# Tuning a minibinder for a bacterial transcriptional regulator

The target, an HTH-type transcriptional regulator from Corynebacterium kutscheri: METHNHQSVVEPLKSKVEIQKTEDGAVTYDPNRNYNAVAHIFRAIDSPLRLKILSLLQERDHFVYELVNTLGSSQPLISQHLRVLKQAKLIHNERTGRQMVYRLSEPRAMEIIELGFNIDHSRKSGSR

The starting 90-residue minibinder: MIKYYEVKIGKDGSVEVKKLDDLEEVEKAYKNGGYMIQYDDDDIVVLAIRKDDEGKVFAVALLADDDSKESIEEALEEAEKILKEIIKSR

Predicted complex (target, then binder):
Amino acid sequence: METHNHQSVVEPLKSKVEIQKTEDGAVTYDPNRNYNAVAHIFRAIDSPLRLKILSLLQERDHFVYELVNTLGSSQPLISQHLRVLKQAKLIHNERTGRQMVYRLSEPRAMEIIELGFNIDHSRKSGSR
Amino acid sequence: MIKYYEVKIGKDGSVEVKKLDDLEEVEKAYKNGGYMIQYDDDDIVVLAIRKDDEGKVFAVALLADDDSKESIEEALEEAEKILKEIIKSR
């Protein structure tokens, strides 16, 4: 109806996390993977305020004062949280005139956060 | 680690800085209003901070070009101008 080429139907890539478990339910271990780096990423997002910052930067780039105004925290507190995210390479900053603009460096961080919300929803809906 | 300094500007334009050793001191200085400098690695950020009549805190943060007294004073002056405009409005 609206397509004009041979590729009007494309099978979507299925991105489903499949966890292979051993008899004891453990996730498959791979000694060549850098677990310390992944732990650092999770430590960077283990704050409700930093999750909110990432969500705002996913929508658009922000000046620090915009984050301060939206989140209601002090400038120094916001700056410390931004540094944690920057050190984990999830965001970066760029000078624009005399102001600092913060940008999301790792858009896939939002996928990690959404999985967290999905886990929370499943636990409350089906747990107990 | 982010380093914070409280800044006092004398009437003659002199600049006096005091290092703030922890976040509690930083938050107290911020809520009192005035001027601060934040060092985040190579990024030198000056803050102009004021409270309105209701006690709400407003701040403008600008980058200084470098760590020279001249650059910091220039950025603070610009931040103060923007802050006054934001509060007074037009």
């Amino acid at each position: 109806m609206e397509t004009h080429n041979h590729q009007s139907v494309v099978e979507p890539l299925k991105s489903k996390v499949e966890i292979q478990k051993t008899e004891d339910g453990a996730v498959t271990y791979d000694p060549n993977r850098n677990y310390n780096a992944v732990a650092h990423i999770f430590r960077a997002i283990d704050s409700p305020l930093r999750l909110k910052i990432l969500s705002l930067l996913q929508e658009r780039d922000h000046f620090v004062y915009e984050l301060v105004n939206t989140l209601g925290s002090s400038q120094p507190l916001i700056s410390q949280h931004l540094r944690v995210l920057k050190q984990a390479k999830l965001i970066h900053n760029e000078r624009t005139g005399r102001q600092m603009v913060y940008r999301l460096s790792e858009p896939r961080a939002m996928e990690i956060i959404e999985l967290g919300f999905n886990i929370d929803h499943s636990r409350k809906s089906g747990s107990r | 680690m982010i380093k914070y300094y409280e800044v006092k500007i004398g009437k003659d334009g002199s600049v006096e800085v005091k290092k703030l050793d922890d976040l509690e001191e930083v938050e107290k200085a911020y809520k009192n209003g005035g001027y601060m400098i934040q060092y985040d690695d190579d990024d030198i950020v000056v803050l102009a901070i004021r409270k309105d009549d209701e006690g709400k805190v407003f701040a403008v943060a600008l980058l200084a070009d470098d760590d020279s007294k001249e650059s910091i004073e220039e950025a603070l002056e610009e931040a103060e101008k923007i802050l006054k405009e934001i509060i007074k409005s037009r």

The site on the target spans a helical surface, including Tyr65 and the stretch from Gln75 to Arg83, and a strand-and-loop patch from Arg95 to Met100. Nothing here has been assayed: structures and binding outcomes alike are computed. Each candidate is built on the current lead, the best design so far.

## Ala59 to Gly

Binder Ala59 has no lasting contact with the target. Is glycine a downgrade?

Prediction: No, essentially a lateral move, and the starting design stays. Gly59 makes no lasting contact either, so the methyl group seems dispensable.

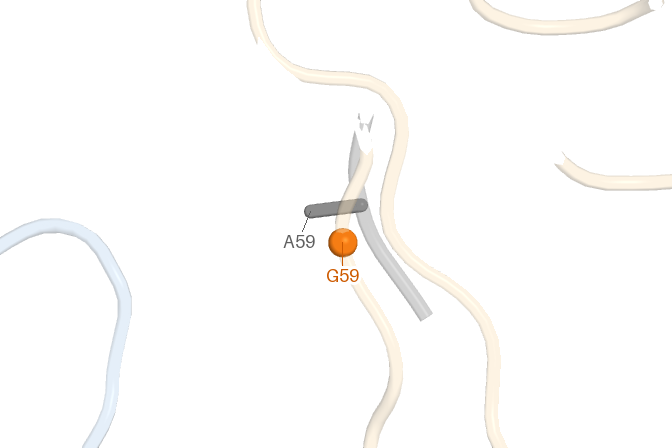
Ala59 to Gly, old side chain gray and new orange, with no target residue (blue in other close-ups) near enough to draw. Throughout, dashed lines are the polar contacts of just the one model drawn; the discussion ignores those that don't recur across predictions.

## Gln38 to Glu

Binder Gln38 hydrogen-bonds to target Ser79. What effect does glutamate have?

Prediction: Neutral, so the swap is left out. Glu38, similar in size, keeps that bond, which may explain the tie.

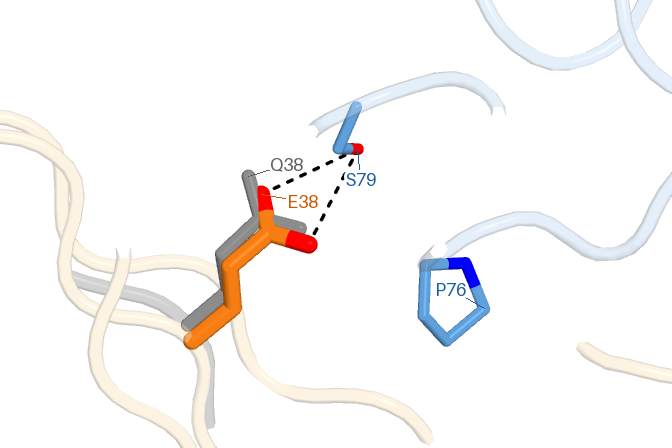
Gln38 to Glu beside target Pro76 and Ser79.

## Tyr4 to Arg, Glu27 to Asp, Asp41 to Glu

Binder Tyr4 rests on target Pro76 and hydrogen-bonds to its backbone, Glu27 bonds to target Ser74, and Asp41 forms a salt bridge with target Arg83. How would these swaps shift binding?

Prediction: It would likely weaken sharply. The binder cannot be placed reliably, so no contacts explain the loss.

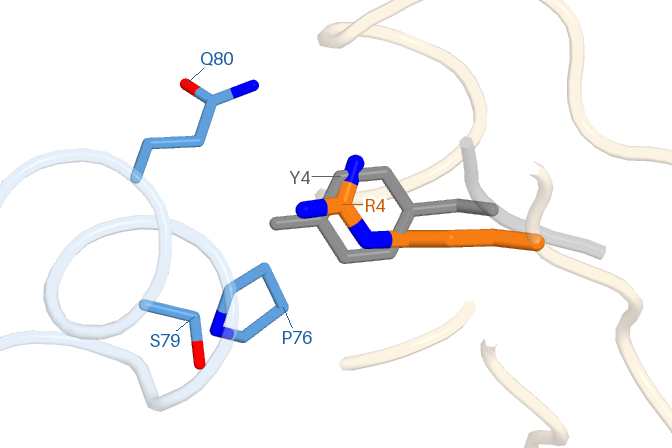
Tyr4 to Arg beside target Pro76, Ser79 and Gln80.

## Tyr30 to Phe, Leu63 to Phe, Ala75 to Lys

Binder Tyr30 covers target Ser74 through Pro76, hydrogen-bonding to the backbone of target Gln75. Binder Leu63 nestles against target Arg95, Arg98 and Met100, while binder Ala75 grazes target Arg98. What is the verdict?

Prediction: Strongly detrimental, with no dependable bound arrangement. Lysine may repel the nearby arginine, but its effect is not isolated.

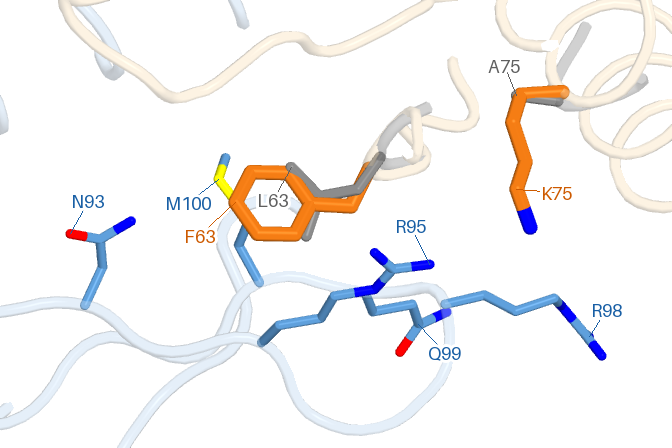
Leu63 to Phe and Ala75 to Lys near target Arg95, Arg98 and Met100.

## Gln38 to Glu, Phe58 to Leu, Ala61 to Pro

Binder Gln38 bonds to target Ser79, Phe58 has no lasting contact, and Ala61 skims target Gln75, Arg98 and Gln99. Is this candidate an improvement?

Prediction: Yes, and it becomes the current lead. Glu38 keeps its bond, Leu58 stays clear, and Pro61 settles against target Gln75. Proline's ring may add packing and rigidity, though credit belongs to the set.

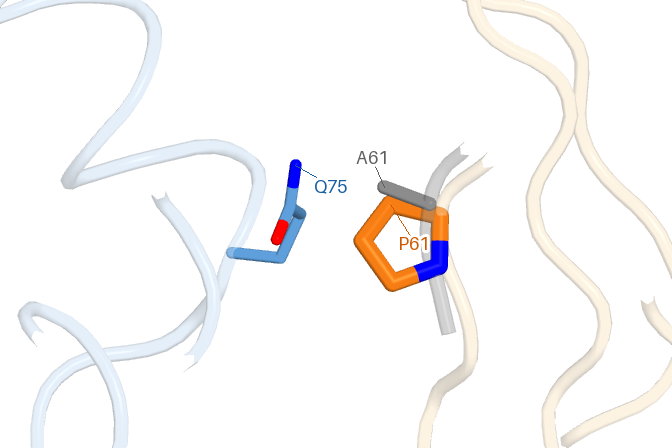
Ala61 to Pro beside target Gln75.

## Asp40 to Trp, Asp43 to Ser, Leu47 to Ser

Binder Asp40 pairs with target Arg83, Asp43 touches target Met100, and Leu47 meets target Gln75. Are these swaps a downgrade?

Prediction: Yes, a large one, leaving the binder's placement uncertain. Losing a charge pair and nonpolar packing could both contribute.

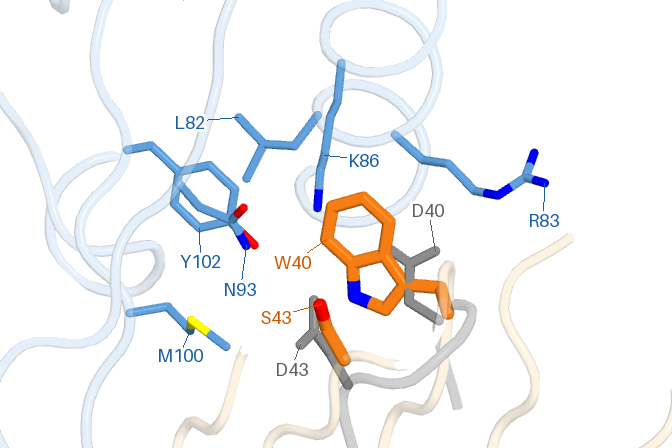
Asp40 to Trp and Asp43 to Ser near target Arg83, Lys86 and Met100.

## Ile2 to Val

Binder Ile2 lies against target Ser79, Gln80 and Arg83. How does valine affect binding?

Prediction: Unfavourably, as binding suffers. Val2 reaches only target Arg83. Binder Glu38 switches from target Ser79 to that arginine, while binder Asp41 loses its salt bridge and Tyr4 its hydrogen bond. The shorter side chain seems to unsettle its polar neighbours.

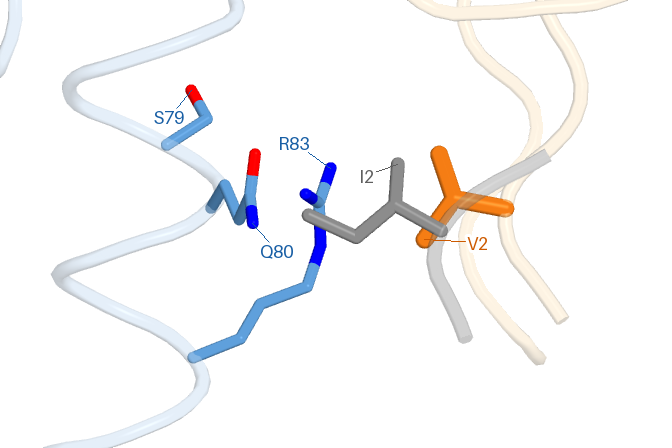
Ile2 to Val beside target Ser79, Gln80 and Arg83.

## Ala75 to Tyr

Binder Ala75 only brushes target Arg98. How would binding shift with tyrosine?

Prediction: It would likely weaken greatly. No trustworthy complex emerges, perhaps because the ring crowds the arginine or the binder's own fold.

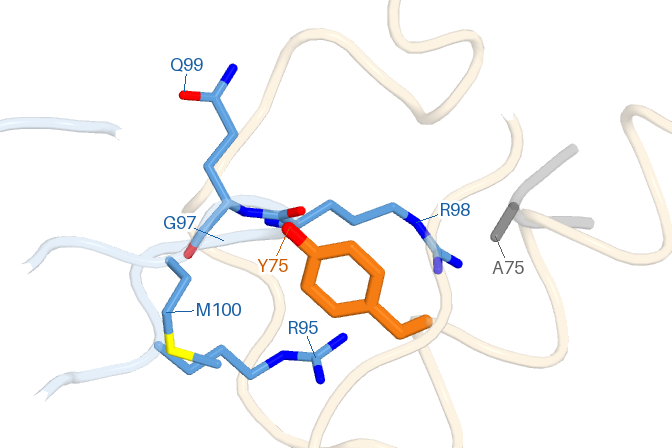
Ala75 to Tyr, overlaid on the current lead's pose, near target Arg95, Arg98 and Gln99.

## Asp40 to Gly, Leu63 to Tyr, Ala75 to Arg

Binder Asp40 pairs with target Arg83, Leu63 sits in the patch around target Arg98, and Ala75 grazes that same residue. What is the verdict here?

Prediction: Highly detrimental, and the binding geometry is unresolved. Bulk at binder position 75 is again a suspect, as is the missing salt bridge.

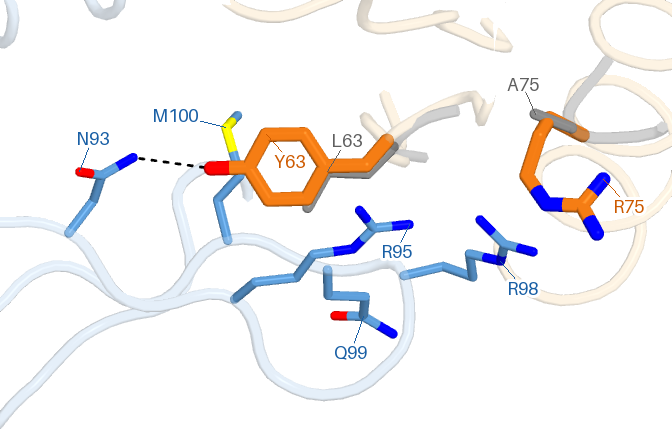
Leu63 to Tyr and Ala75 to Arg near target Arg95, Arg98 and Met100.

## Tyr4 to Leu

Binder Tyr4 both leans on target Pro76 and bonds to its backbone. Does leucine improve on the current lead?

Prediction: No, it is a big step backward. Leu4 still touches the proline but cannot make the bond, and binder Tyr30 loses its own to target Gln75. Aromatic rings stack well on proline, so shape may matter alongside the hydroxyl.

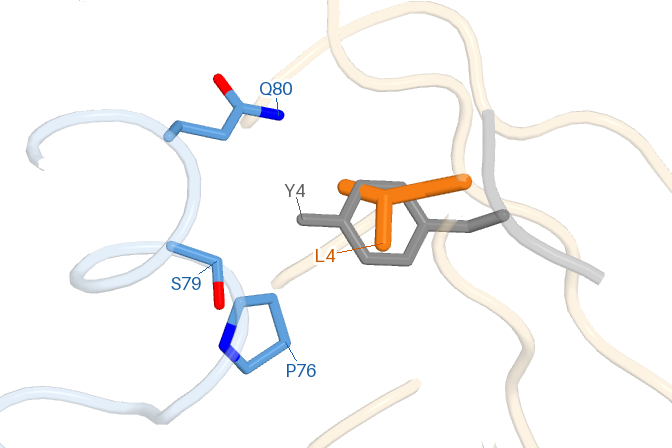
Tyr4 to Leu beside target Pro76, Ser79 and Gln80.

## Glu27 to His, Tyr30 to Asn, Leu63 to Ser

Binder Glu27 bonds to target Ser74, Tyr30 covers target Ser74 through Pro76, and Leu63 occupies the target's Arg98 patch. Should this candidate count as a downgrade?

Prediction: Yes, a steep one. His27 loses the bond and Asn30 touches only target Pro76. Ser63 retains its backbone bonds to target Arg98 and adds a hydrogen bond to target Arg95, apparently too little compensation.

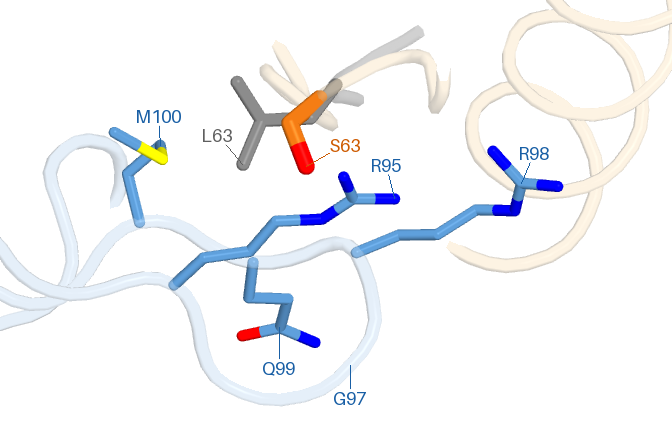
Leu63 to Ser beside target Arg95, Arg98 and Met100.

## Leu23 to Phe

Binder Leu23 makes no consistent target contact. What is the effect of phenylalanine?

Prediction: Favourable, and the swap joins the current lead. Phe23 reaches target Pro76, Leu77 and Gln80, and binder Tyr4 gains a hydrogen bond to that glutamine. The larger ring probably buries surface that leucine leaves exposed.

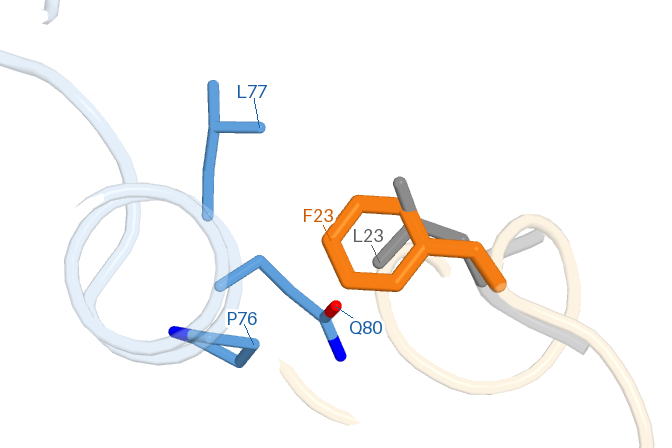
Leu23 to Phe beside target Pro76, Leu77 and Gln80.

## Glu54 to Ser, Ala59 to Gly, Leu62 to Ala

Binder Glu54 and Ala59 lack lasting contacts, while Leu62 rests on target Arg98. How would binding respond to these swaps?

Prediction: It would probably strengthen, and all three are carried forward. Ser54 stays clear, and Gly59 and Ala62 only skim the target. However, binder Val60 now meets target Tyr65, and binder Pro61 gains contact with target Val64 and a backbone hydrogen bond to target Gln99. Smaller side chains may let this strand sit closer, outweighing reduced packing by binder Ile2 and the loss of Tyr4's bond to target Pro76.

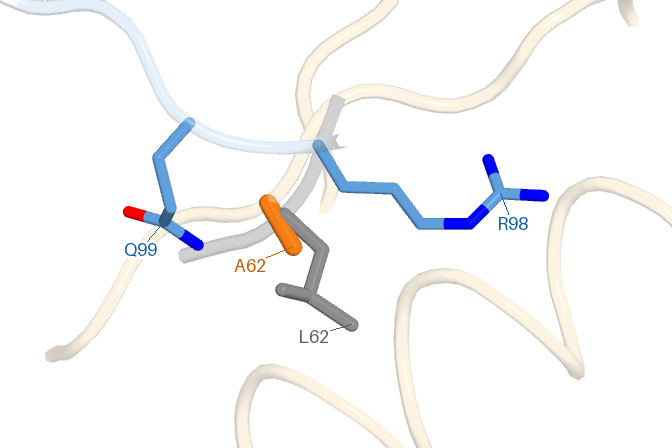
Leu62 to Ala beside target Arg98 and Gln99.

## Tyr4 to Ser, Tyr30 to Val, Glu74 to Ala

Both binder tyrosines touch target Pro76, Tyr30 also covers target Ser74 and Gln75, and binder Glu74 pairs with target Arg98. What is the verdict on this trio?

Prediction: Very detrimental. Ser4 loses contact, Val30 keeps only the proline, and Ala74 cannot form a salt bridge. These losses plausibly add up.

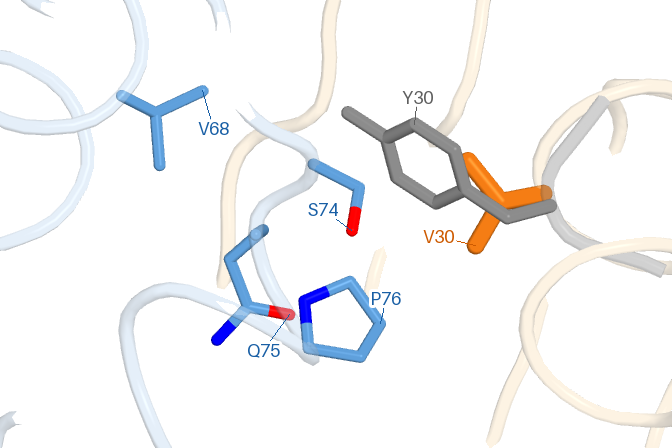
Tyr30 to Val beside target Ser74, Gln75 and Pro76.

## Tyr30 to Phe, Leu58 to Met, Glu78 to Leu

Binder Tyr30 bonds to target Gln75, and Leu58 grazes target Val68 and Asn69. Binder Glu78 touches target Arg98 and bonds to target Gln99. Is this candidate an improvement?

Prediction: No, it falls far behind. Phe30 and Leu78 keep their packing but lose their hydrogen bonds, Met58 stays peripheral, and binder Val60 and Ile82 leave target Tyr65. Packing alone seems insufficient at these polar spots.

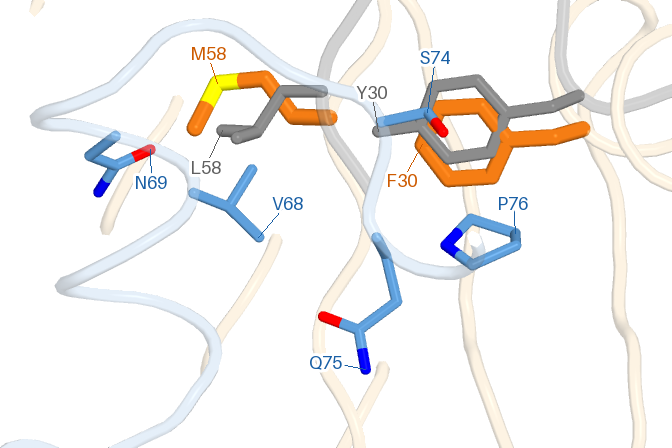
Tyr30 to Phe and Leu58 to Met near target Asn69, Gln75 and Pro76.

## Val26 to Ala, Glu74 to Asp, Glu78 to Gln

Binder Val26 touches target Pro76, Glu74 pairs with target Arg98, and Glu78 bonds to target Gln99. Do these swaps amount to a downgrade?

Prediction: Yes, a major one. Ala26 and Asp74 hardly reach their partners, and Gln78 still touches target Arg98 but loses its bond. Both length and charge may matter.

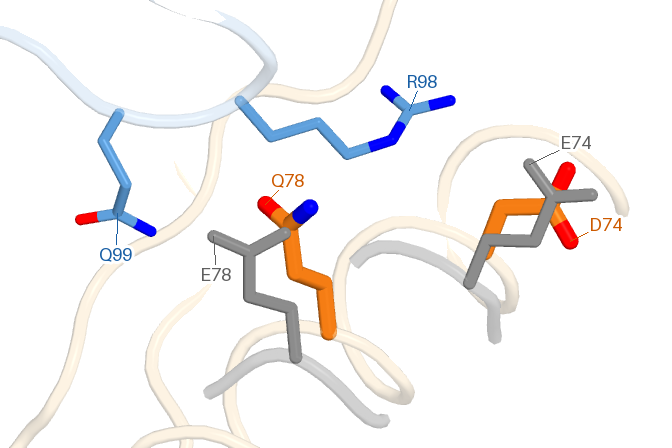
Glu78 to Gln and Glu74 to Asp beside target Arg98 and Gln99.

## Tyr30 to Phe, Glu38 to Gln, Leu63 to Phe

Binder Tyr30 bonds to target Gln75, Glu38 bonds to target Ser79, and Leu63 sits in the target's Arg98 patch. What does this set do to binding?

Prediction: Binding suffers badly. Both phenylalanines preserve packing, but the hydrogen bonds from positions 30 and 38 vanish, as does binder Asp65's salt bridge to target Arg95. These polar losses are a likely cause, though no swap can be singled out.

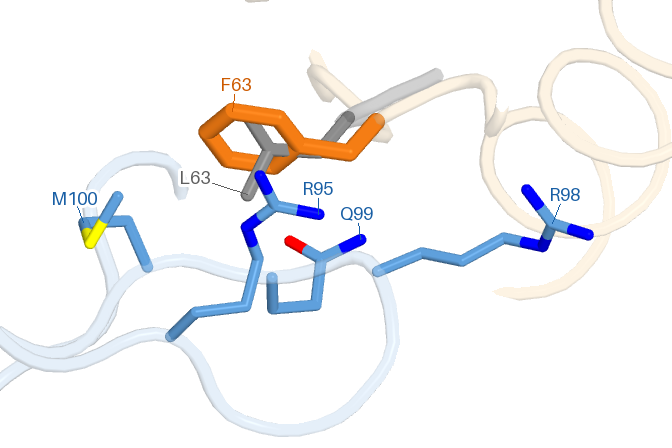
Leu63 to Phe beside target Arg95, Arg98 and Met100.

## What does this target want from a binder?

The best design, predicted to bind far better than the start, carries Leu23 to Phe, Gln38 to Glu, Glu54 to Ser, Phe58 to Leu, Ala59 to Gly, Ala61 to Pro and Leu62 to Ala.

Its sequence: MIKYYEVKIGKDGSVEVKKLDDFEEVEKAYKNGGYMIEYDDDDIVVLAIRKDDSGKVLGVPALADDDSKESIEEALEEAEKILKEIIKSR

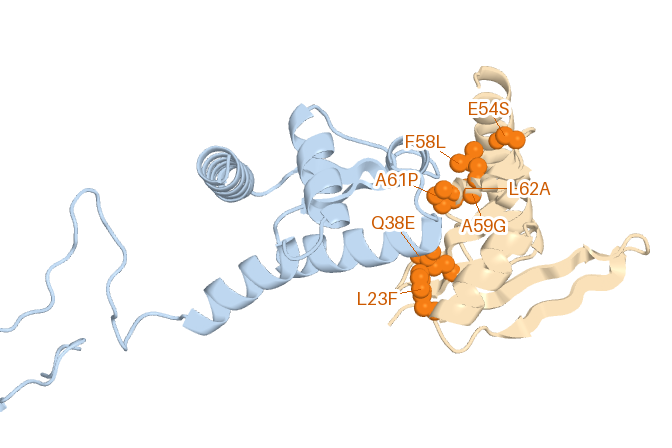
The final complex, target pale blue and binder pale orange, with changed side chains as orange spheres.

The predictions favor surrounding target Pro76 with the binder's aromatic Tyr4, Phe23 and Tyr30 and nonpolar Val26 and Leu47. Nearby, binder Glu27, Tyr30 and Glu38 hydrogen-bond to target Ser74, Gln75 and Ser79, respectively.

They also favor acids facing the arginines: binder Asp40 and Asp41 at target Arg83, and binder Asp65, Glu74 and Glu78 around target Arg98. On the binder strand that runs past target Tyr65 and Arg98, they prefer Pro61 and Leu63, with small residues at 59 and 62. Much of this rests on grouped swaps.

The clearest things to avoid come from single swaps in the binder: shortening Ile2 to valine, trading the Tyr4 ring for leucine, and putting a bulky tyrosine in place of Ala75.